Side-chain substitutions in a minibinder against a GreA/GreB family elongation factor

The site on this GreA/GreB family elongation factor from Desulfovibrionaceae posed a problem of mixed chemistry. Its strands, loops and short helical stretch presented aliphatic and aromatic side chains alongside charged and polar groups, so a helical binder had to cover nonpolar surface without burying polar atoms unpaired. All structures and binding outcomes described here were computed, and none was tested by experiment.

Target sequence: MNNAPAITITAQDAERLESLLDSLSPDAFPQLEVLERELERAIIVEPDKIPPTVVTMNSVVRFKLRPSGAVHRLKLVYPRHSAAEGETVSILAPVGSALLGLAEGDEITWPNASGGTLQLVVDHIEYQPERSGNFEL

Starting sequence of the 75-residue binder: SEREREERRIDALLVNLYFYWASGEDVRAFLSELSPEQLEKVRENFDDFLKKMDPEEAKEFKEEFEKELEKVLNQ

In silico complex, binder last:
């Protein structure tokens, strides 16, 4: 079913994500198996080698939703107790797990509950820790 | 500004809610995790968010949201 190209992730993100997912029960959230498969086939690079246009953990991503063209901005984060600061999405949430490893211009498509489709297009990565030289997040 | 940050926080909640619904995930579970203040902000801004959607999709999303919100509020 999934014919998409392998995503590219940093070795640091891969290690942390593998540790996180190993700590969860097999049915912790519906996307768990899909995310595990994506990580399993991912192209792993060192943090200083990740292209600056690829979504990594803690990136701030601007994306468009179609058909509306609405623009949204979210920071992709590891799970935490509260989203009190807003503007974040957990890697465990549906949109969060889908964003990891996408590049500017990439799009993903979801079937919605009504049988139609939602398209998400990565417009711009406003902040990528690796691009900014921050390898200690 | 603080107003702009608050609008983005509310938008993020609505986007997450939308993706839970669109992906067939448990909308009630998501709503149950929100504080009463967050839930009220989502409710107050829901119709404005719907204006950006296809009308048929918006109708179905609204029906599911109202159904699940009622369950959360009755706890």

In the starting model, the binder's first helix lay along the site, with further contacts from its loops and fourth helix. Each mutant was made from, and compared with, the baseline, meaning the best design up to that point. Substitutions always refer to the binder.

Changing phenylalanine 19 to methionine and tyrosine 20 to isoleucine lowered predicted affinity. Both residues lay in the first helix, where Phe19 had packed against the target's Leu65, Val95, Trp110 and Leu118, and Tyr20 against its Pro94. The mutant could not be placed reliably on the target. Losing two neighbouring rings plausibly removed broad packing surfaces, although their separate effects were unknown.

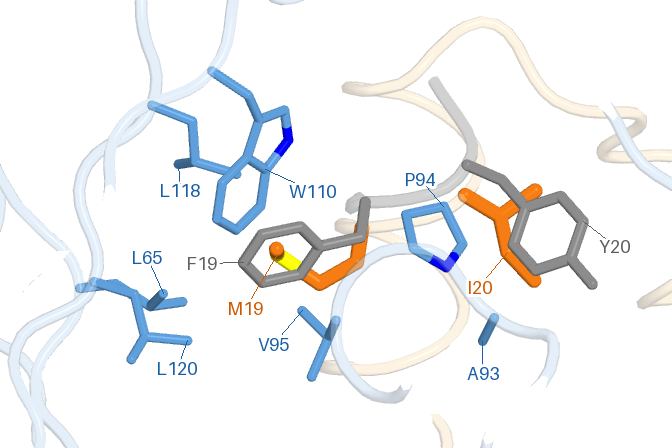
Phenylalanine 19 to methionine and tyrosine 20 to isoleucine near target Leu65, Pro94, Val95, Trp110 and Leu118, with old side chains gray, new ones orange and target residues blue. Only one of the repeated predictions is pictured each time, with dashes for its possible hydrogen bonds; the text goes by what most predictions agree on, which may be fewer bonds.

With arginine 8 to lysine and glutamine 38 to valine, predicted affinity fell. Arg8, in the first helix, had formed a salt bridge with the target's Glu87 despite the nearby positive charge of its Arg73. Gln38, in the third helix, had only grazed target Ala83. No dependable complex emerged. Lysine preserves charge but lacks the guanidinium geometry that suits a carboxylate, while valine favors helices less than glutamine does, and either could have mattered.

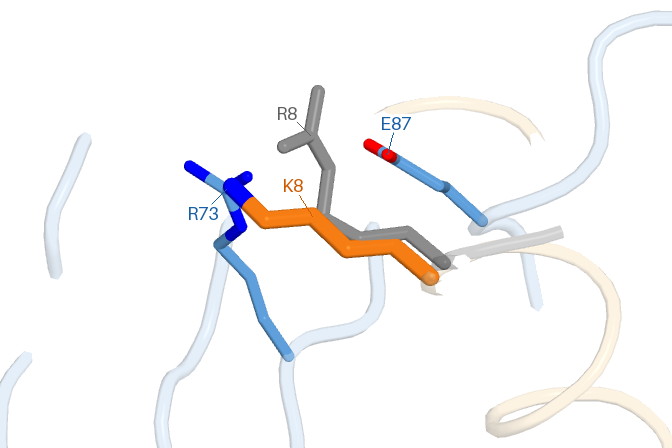
Arginine 8 to lysine beside target Arg73 and Glu87, with the mutant superimposed on the earlier design's pose.

Arginine 5 to valine together with phenylalanine 19 to valine reduced predicted affinity. Arg5, early in the first helix, had made only marginal contact with target Glu87, whereas Phe19 had occupied a hydrophobic cluster. The mutant's binding mode was uncertain. Valine was probably too short to span the space between the target's Leu65 and Trp110.

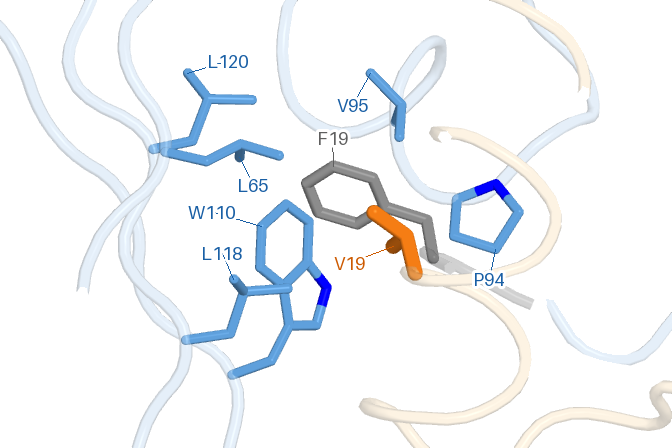
Phenylalanine 19 to valine among target Leu65, Val95, Trp110 and Leu118.

The mutant combining phenylalanine 19 to methionine with lysine 52 to tyrosine fell in predicted affinity. The loop residue Lys52 had made a backbone hydrogen bond with target Ser68, but the new contacts could not be resolved. Methionine 19 had now accompanied a decline with two different partners, which suggested, without isolating the effect, that a flexible chain substituted poorly for the phenyl ring.

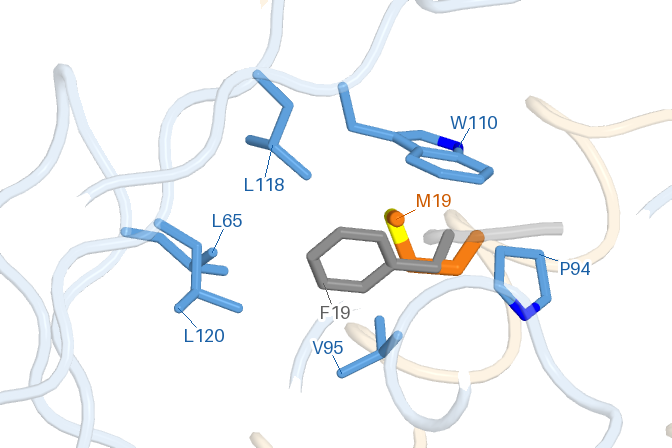
Phenylalanine 19 to methionine near target Leu65, Val95, Trp110 and Leu118.

Predicted affinity rose with tyrosine 18 to phenylalanine and glutamate 60 to leucine. Residue 18, in the first helix, packed against target Leu118 both before and after losing its hydroxyl. In the fourth helix, Glu60 had merely brushed the target's Ala113 and Ser114, whereas Leu60 packed against Ala113. Both substitutions put less polar groups beside nonpolar surface, which may have reduced the cost of displacing water. This mutant became the baseline.

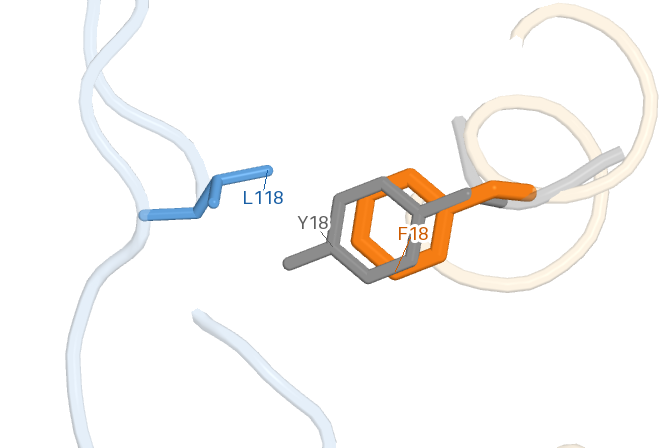
Tyrosine 18 to phenylalanine beside target Leu118.

Reverting phenylalanine 18 to tyrosine while changing phenylalanine 49 to valine lowered predicted affinity. Tyr18 still reached target Leu118, but the faint contact of Phe49, in the third helix, with target His72 disappeared. The result was consistent with a preference for phenylalanine at 18, although removing a large side chain at 49 might also have loosened the binder's own packing.

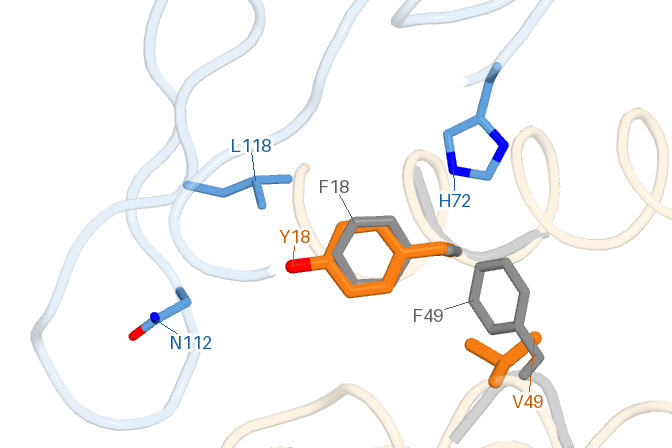
Phenylalanine 18 to tyrosine and phenylalanine 49 to valine, with target His72, Asn112 and Leu118.

Tyrosine 20 to threonine with glutamate 56 to isoleucine produced a large fall in predicted affinity. In the baseline, Tyr20 had covered the target's Ala93 and Pro94, and Glu56, in the fourth helix, had rested on its Ser114. The mutant adopted no convincing pose. Aromatic rings stack well on proline, an interaction that neither threonine nor the earlier isoleucine could offer, though the substitution at 56 may have contributed.

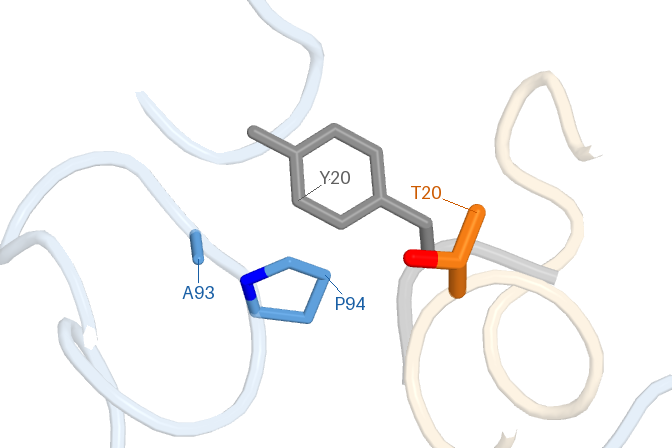
Tyrosine 20 to threonine beside target Ala93 and Pro94.

The substitutions valine 15 to isoleucine and glutamate 25 to glutamine raised predicted affinity. Val15, in the first helix, had contacted the target's His72 and Leu74, and the slightly longer isoleucine also reached its Phe63. In the loop after that helix, Gln25 retained the packing of Glu25 against target Pro30 and Pro94 and added a hydrogen bond to target Gln31. Fuller packing and an amide able to donate hydrogen bonds were both plausible contributors, and both substitutions were carried forward.

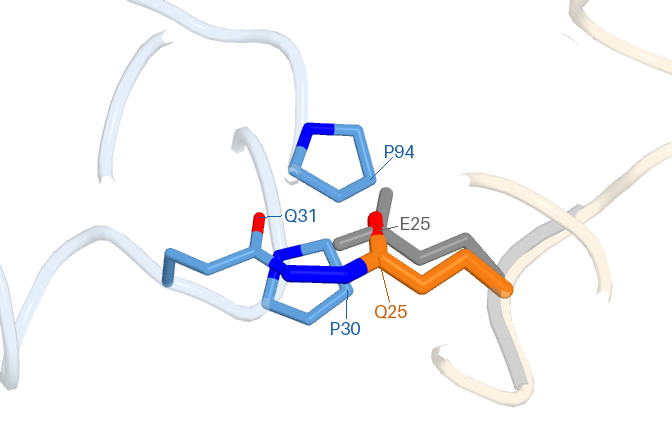
Glutamate 25 to glutamine near target Pro30, Gln31 and Pro94.

After aspartate 11 to asparagine and phenylalanine 49 to isoleucine, predicted affinity fell sharply. Asp11, in the first helix, had hydrogen bonded to target His72, which Phe49 had touched lightly. The mutant could not be positioned with confidence. A neutral amide is a weaker acceptor than a carboxylate, and isoleucine, like valine before it, lacked the ring at 49, so the loss could have arisen at either position.

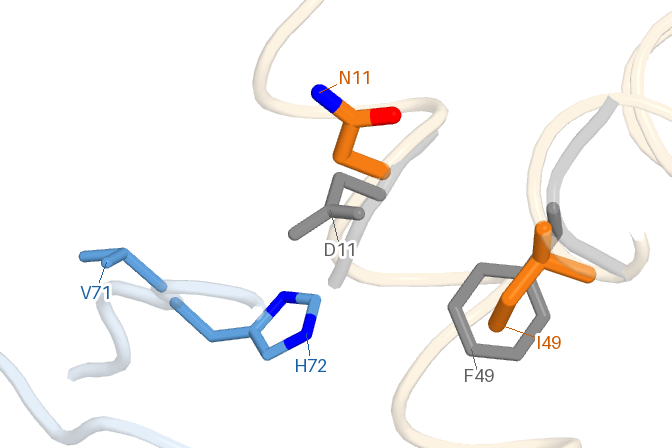
Aspartate 11 to asparagine and phenylalanine 49 to isoleucine near target Val71 and His72.

Phenylalanine 19 to tryptophan with glutamate 57 to leucine greatly lowered predicted affinity. Phe19 had remained in its hydrophobic cluster, and Glu57, in the fourth helix, had lain against target Asn112. No reliable arrangement was obtained. The indole may have been too bulky where valine was too small and methionine too flexible, and leucine also removed a polar partner for the target's asparagine.

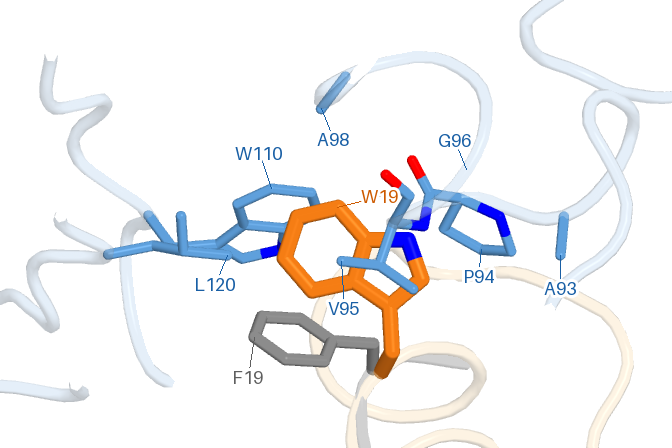
Phenylalanine 19 to tryptophan near target Pro94, Val95, Trp110 and Leu120, with the mutant overlaid on the earlier design's pose.

Aspartate 54 to glutamate and glutamate 56 to aspartate left predicted affinity essentially unchanged. Both original residues had just reached target Ser114. Glu54, in the loop before the fourth helix, lost that contact, while Asp56 kept it. These peripheral acids apparently tolerated a change in length, and the baseline was retained.

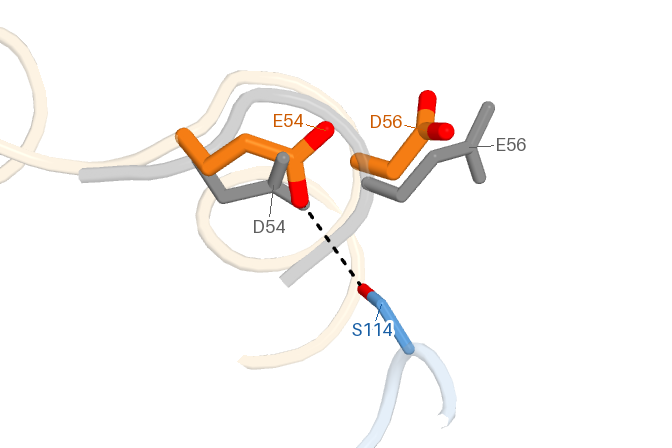
Aspartate 54 to glutamate and glutamate 56 to aspartate near target Ser114.

Introducing alanine 22 to tyrosine and lysine 52 to proline increased predicted affinity. Ala22, late in the first helix, had scarcely reached the target's Trp110 and Pro111, whereas Tyr22 packed against its Trp110, Asn112 and Leu118. Pro52 stayed in light contact with target Ser68 and also brushed target Ala70. Elsewhere, Phe49 settled against target His72, while Asn16, Tyr20 and Ser23 lost contacts with the target's Val89, Ala93 and Trp110, respectively. The ring probably covered unused surface, and proline may have stiffened its loop. The pair entered the baseline.

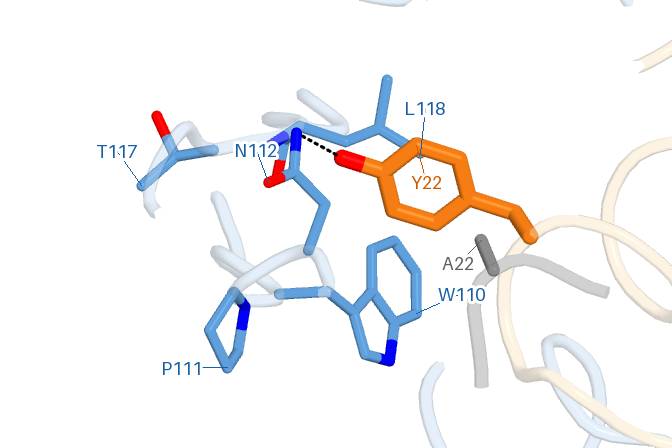
Alanine 22 to tyrosine near target Trp110, Pro111, Asn112 and Leu118.

Predicted affinity held steady with leucine 34 to tyrosine and glutamine 38 to methionine. The original residues, in a loop and the third helix, had grazed target Ala84, and neither replacement made a persistent contact. Asn16 regained its packing on target Val89. The substituted positions seemed too remote for larger or less polar side chains to help, and the baseline stood.

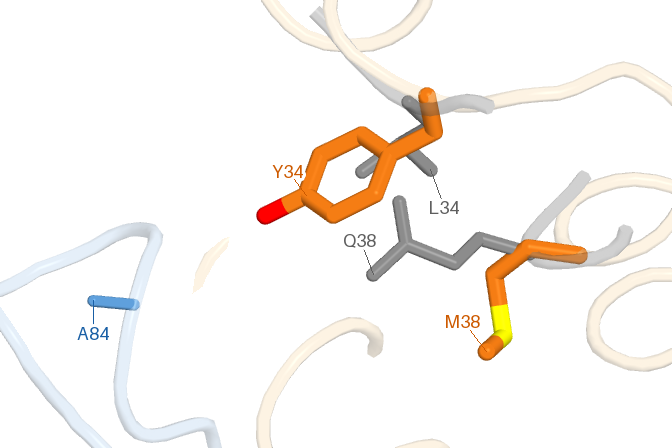
Leucine 34 to tyrosine and glutamine 38 to methionine, with target Ala84.

Leucine 13 to isoleucine with tyrosine 22 to arginine made little difference to predicted affinity. Ile13, in the first helix, lost a marginal contact with target Ala84. Arg22 gave up packing on the target's Trp110 and Asn112, but kept Leu118 and hydrogen bonded to the backbone of Pro111. Asn16 and Glu56 gained contacts with target Val89 and Ser114, respectively. A long side chain ending in hydrogen-bond donors could apparently stand in for the ring, but the mutant was not adopted.

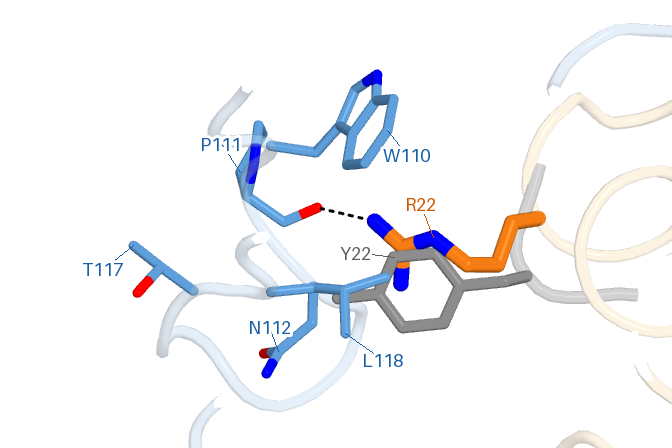
Tyrosine 22 to arginine near target Trp110, Pro111, Asn112 and Leu118.

Aspartate 11 to asparagine combined with tyrosine 22 to glutamate caused a steep fall in predicted affinity. The hydrogen bond from residue 11 to target His72 gave way to a glancing contact. Glu22 touched the target's Asn112 and hydrogen bonded to its Ala113 backbone, but left Trp110 and Leu118. Trp21 gained packing on target Ala113. The new contacts presumably failed to offset the lost histidine bond, the lost hydrophobic coverage, or both.

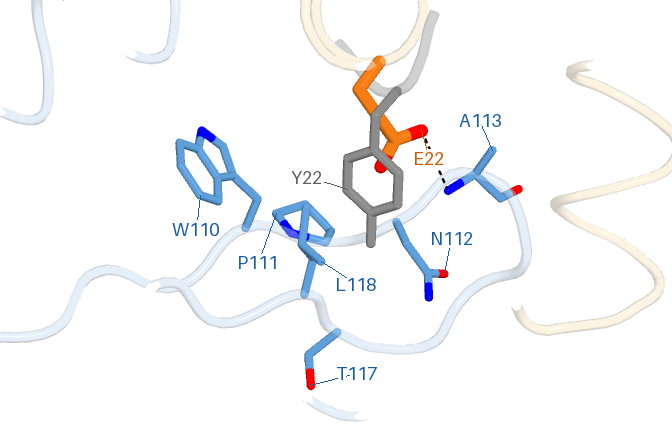
Tyrosine 22 to glutamate near target Trp110, Asn112, Ala113 and Leu118.

For aspartate 11 to glycine with glutamine 25 to aspartate, predicted affinity fell markedly. Gly11 could not maintain the hydrogen bond to target His72, and Phe49 also lost its packing there. Asp25 still lay against the target's Pro30 and Pro94 but no longer bonded to its Gln31. Glycine may additionally have weakened the helix. Each replacement of Asp11 had accompanied a large decline, which implicated its carboxylate even though it was never changed alone.

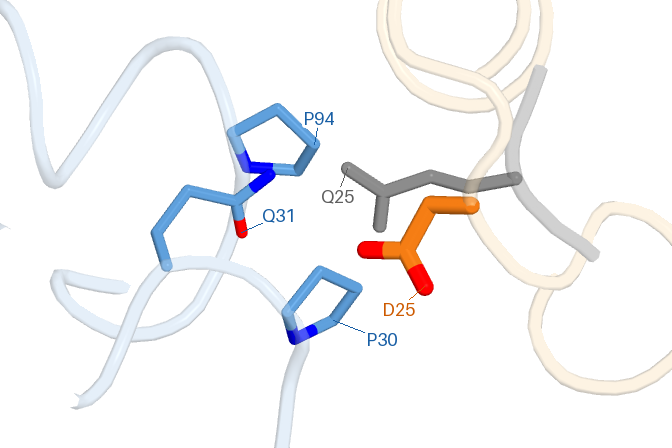
Glutamine 25 to aspartate near target Pro30, Gln31 and Pro94.

Changing isoleucine 15 to asparagine and glutamate 57 to serine lowered predicted affinity substantially. Ile15 had packed against the target's Phe63, His72 and Leu74, and Glu57 had hydrogen bonded to its Asn112. The mutant gave no trustworthy pose. An amide was probably ill suited to the largely nonpolar patch that had accommodated valine and isoleucine, and serine, like leucine earlier, removed the acid at 57.

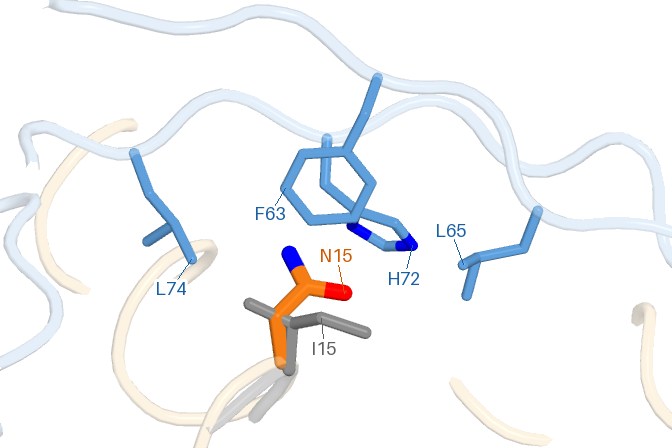
Isoleucine 15 to asparagine near target Phe63, Leu65, His72 and Leu74, with the mutant placed on the earlier design's pose.

Serine 23 to methionine with glutamate 57 to aspartate brought a rise in predicted affinity. At the end of the first helix, Ser23 had contacted target Pro94, and Met23 extended this packing to target Trp110. Asp57 exchanged the hydrogen bond to target Asn112 for one to the backbone of Ala113. Asn16 and Glu56 also gained packing on the target's Val89 and Ala113, respectively. Methionine plausibly enlarged the hydrophobic contact while aspartate preserved an acidic acceptor. This mutant replaced the baseline.

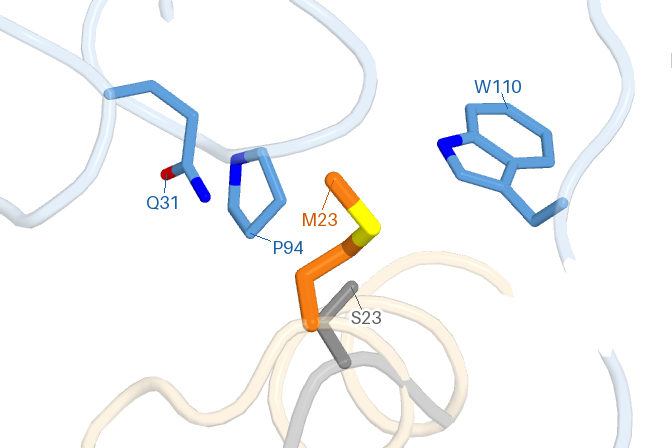
Serine 23 to methionine near target Gln31, Pro94 and Trp110.

With tyrosine 22 to phenylalanine and glutamate 33 to alanine, predicted affinity stayed about level. Phe22 kept the packing on the target's Trp110 and Leu118 and added Asn112, but lost the hydrogen bond that Tyr22 had made to the Pro111 backbone in this baseline. Ala33, in the second helix, lost a slight contact with target Ala83, and Glu56 gained one with target Ser114. The hydroxyl at 22 therefore seemed dispensable. The baseline was kept.

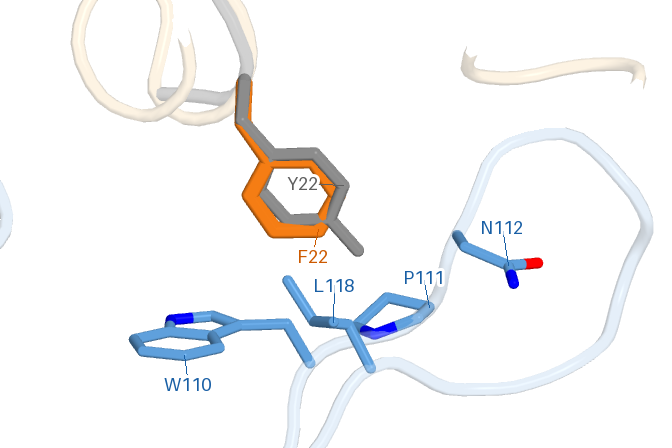
Tyrosine 22 to phenylalanine near target Trp110, Pro111, Asn112 and Leu118.

The best design overall was the mutant that introduced Met23 and Asp57, which also inherited Ile15, Phe18, Tyr22, Gln25, Pro52 and Leu60. Its predicted affinity was far above that of the starting design, and its interface was modelled with confidence.

Final sequence: SEREREERRIDALLINLFFYWYMGQDVRAFLSELSPEQLEKVRENFDDFLKPMDPEDAKLFKEEFEKELEKVLNQ

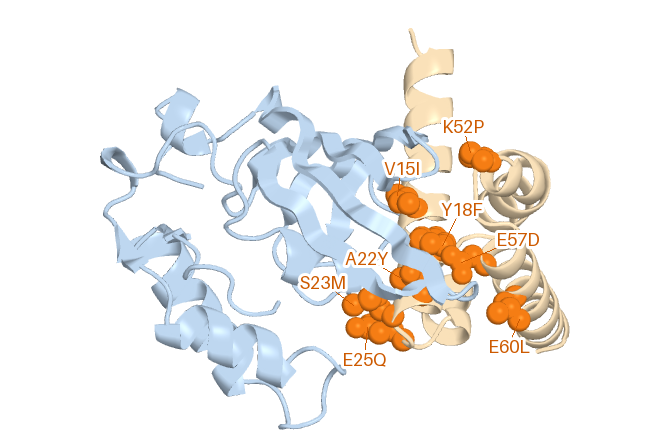
The whole final complex, with the target pale blue, the binder pale orange and side chains that differ from the start shown as orange spheres.

The predictions favored a first helix with a closely fitted hydrophobic face, although every preference was inferred from paired substitutions. Its centre was Phe19, against the target's Leu65, Val95, Trp110 and Leu118. Around it, the favored residues were isoleucine at 15 for target Phe63 and Leu74, phenylalanine at 18 for Leu118, tyrosine at 20 for Ala93 and Pro94, and methionine at 23 for Pro94 and Trp110. Position 22 suited a side chain large enough to reach target Leu118, with tyrosine, phenylalanine and arginine faring similarly.

At the margins, the predictions favored Arg8 for target Glu87, Asp11 and Phe49 for target His72, Gln25 for target Gln31, and an acid at 57 beside target Asn112 and Ala113. Pro52 and Leu60 accompanied gains but were not shown to cause them. The changes to avoid, on this computed evidence, were replacing Phe19, removing the rings at 20 or 49, losing the carboxylates at 11 or 57, and placing a polar residue at 15 or an acid at 22 or 25.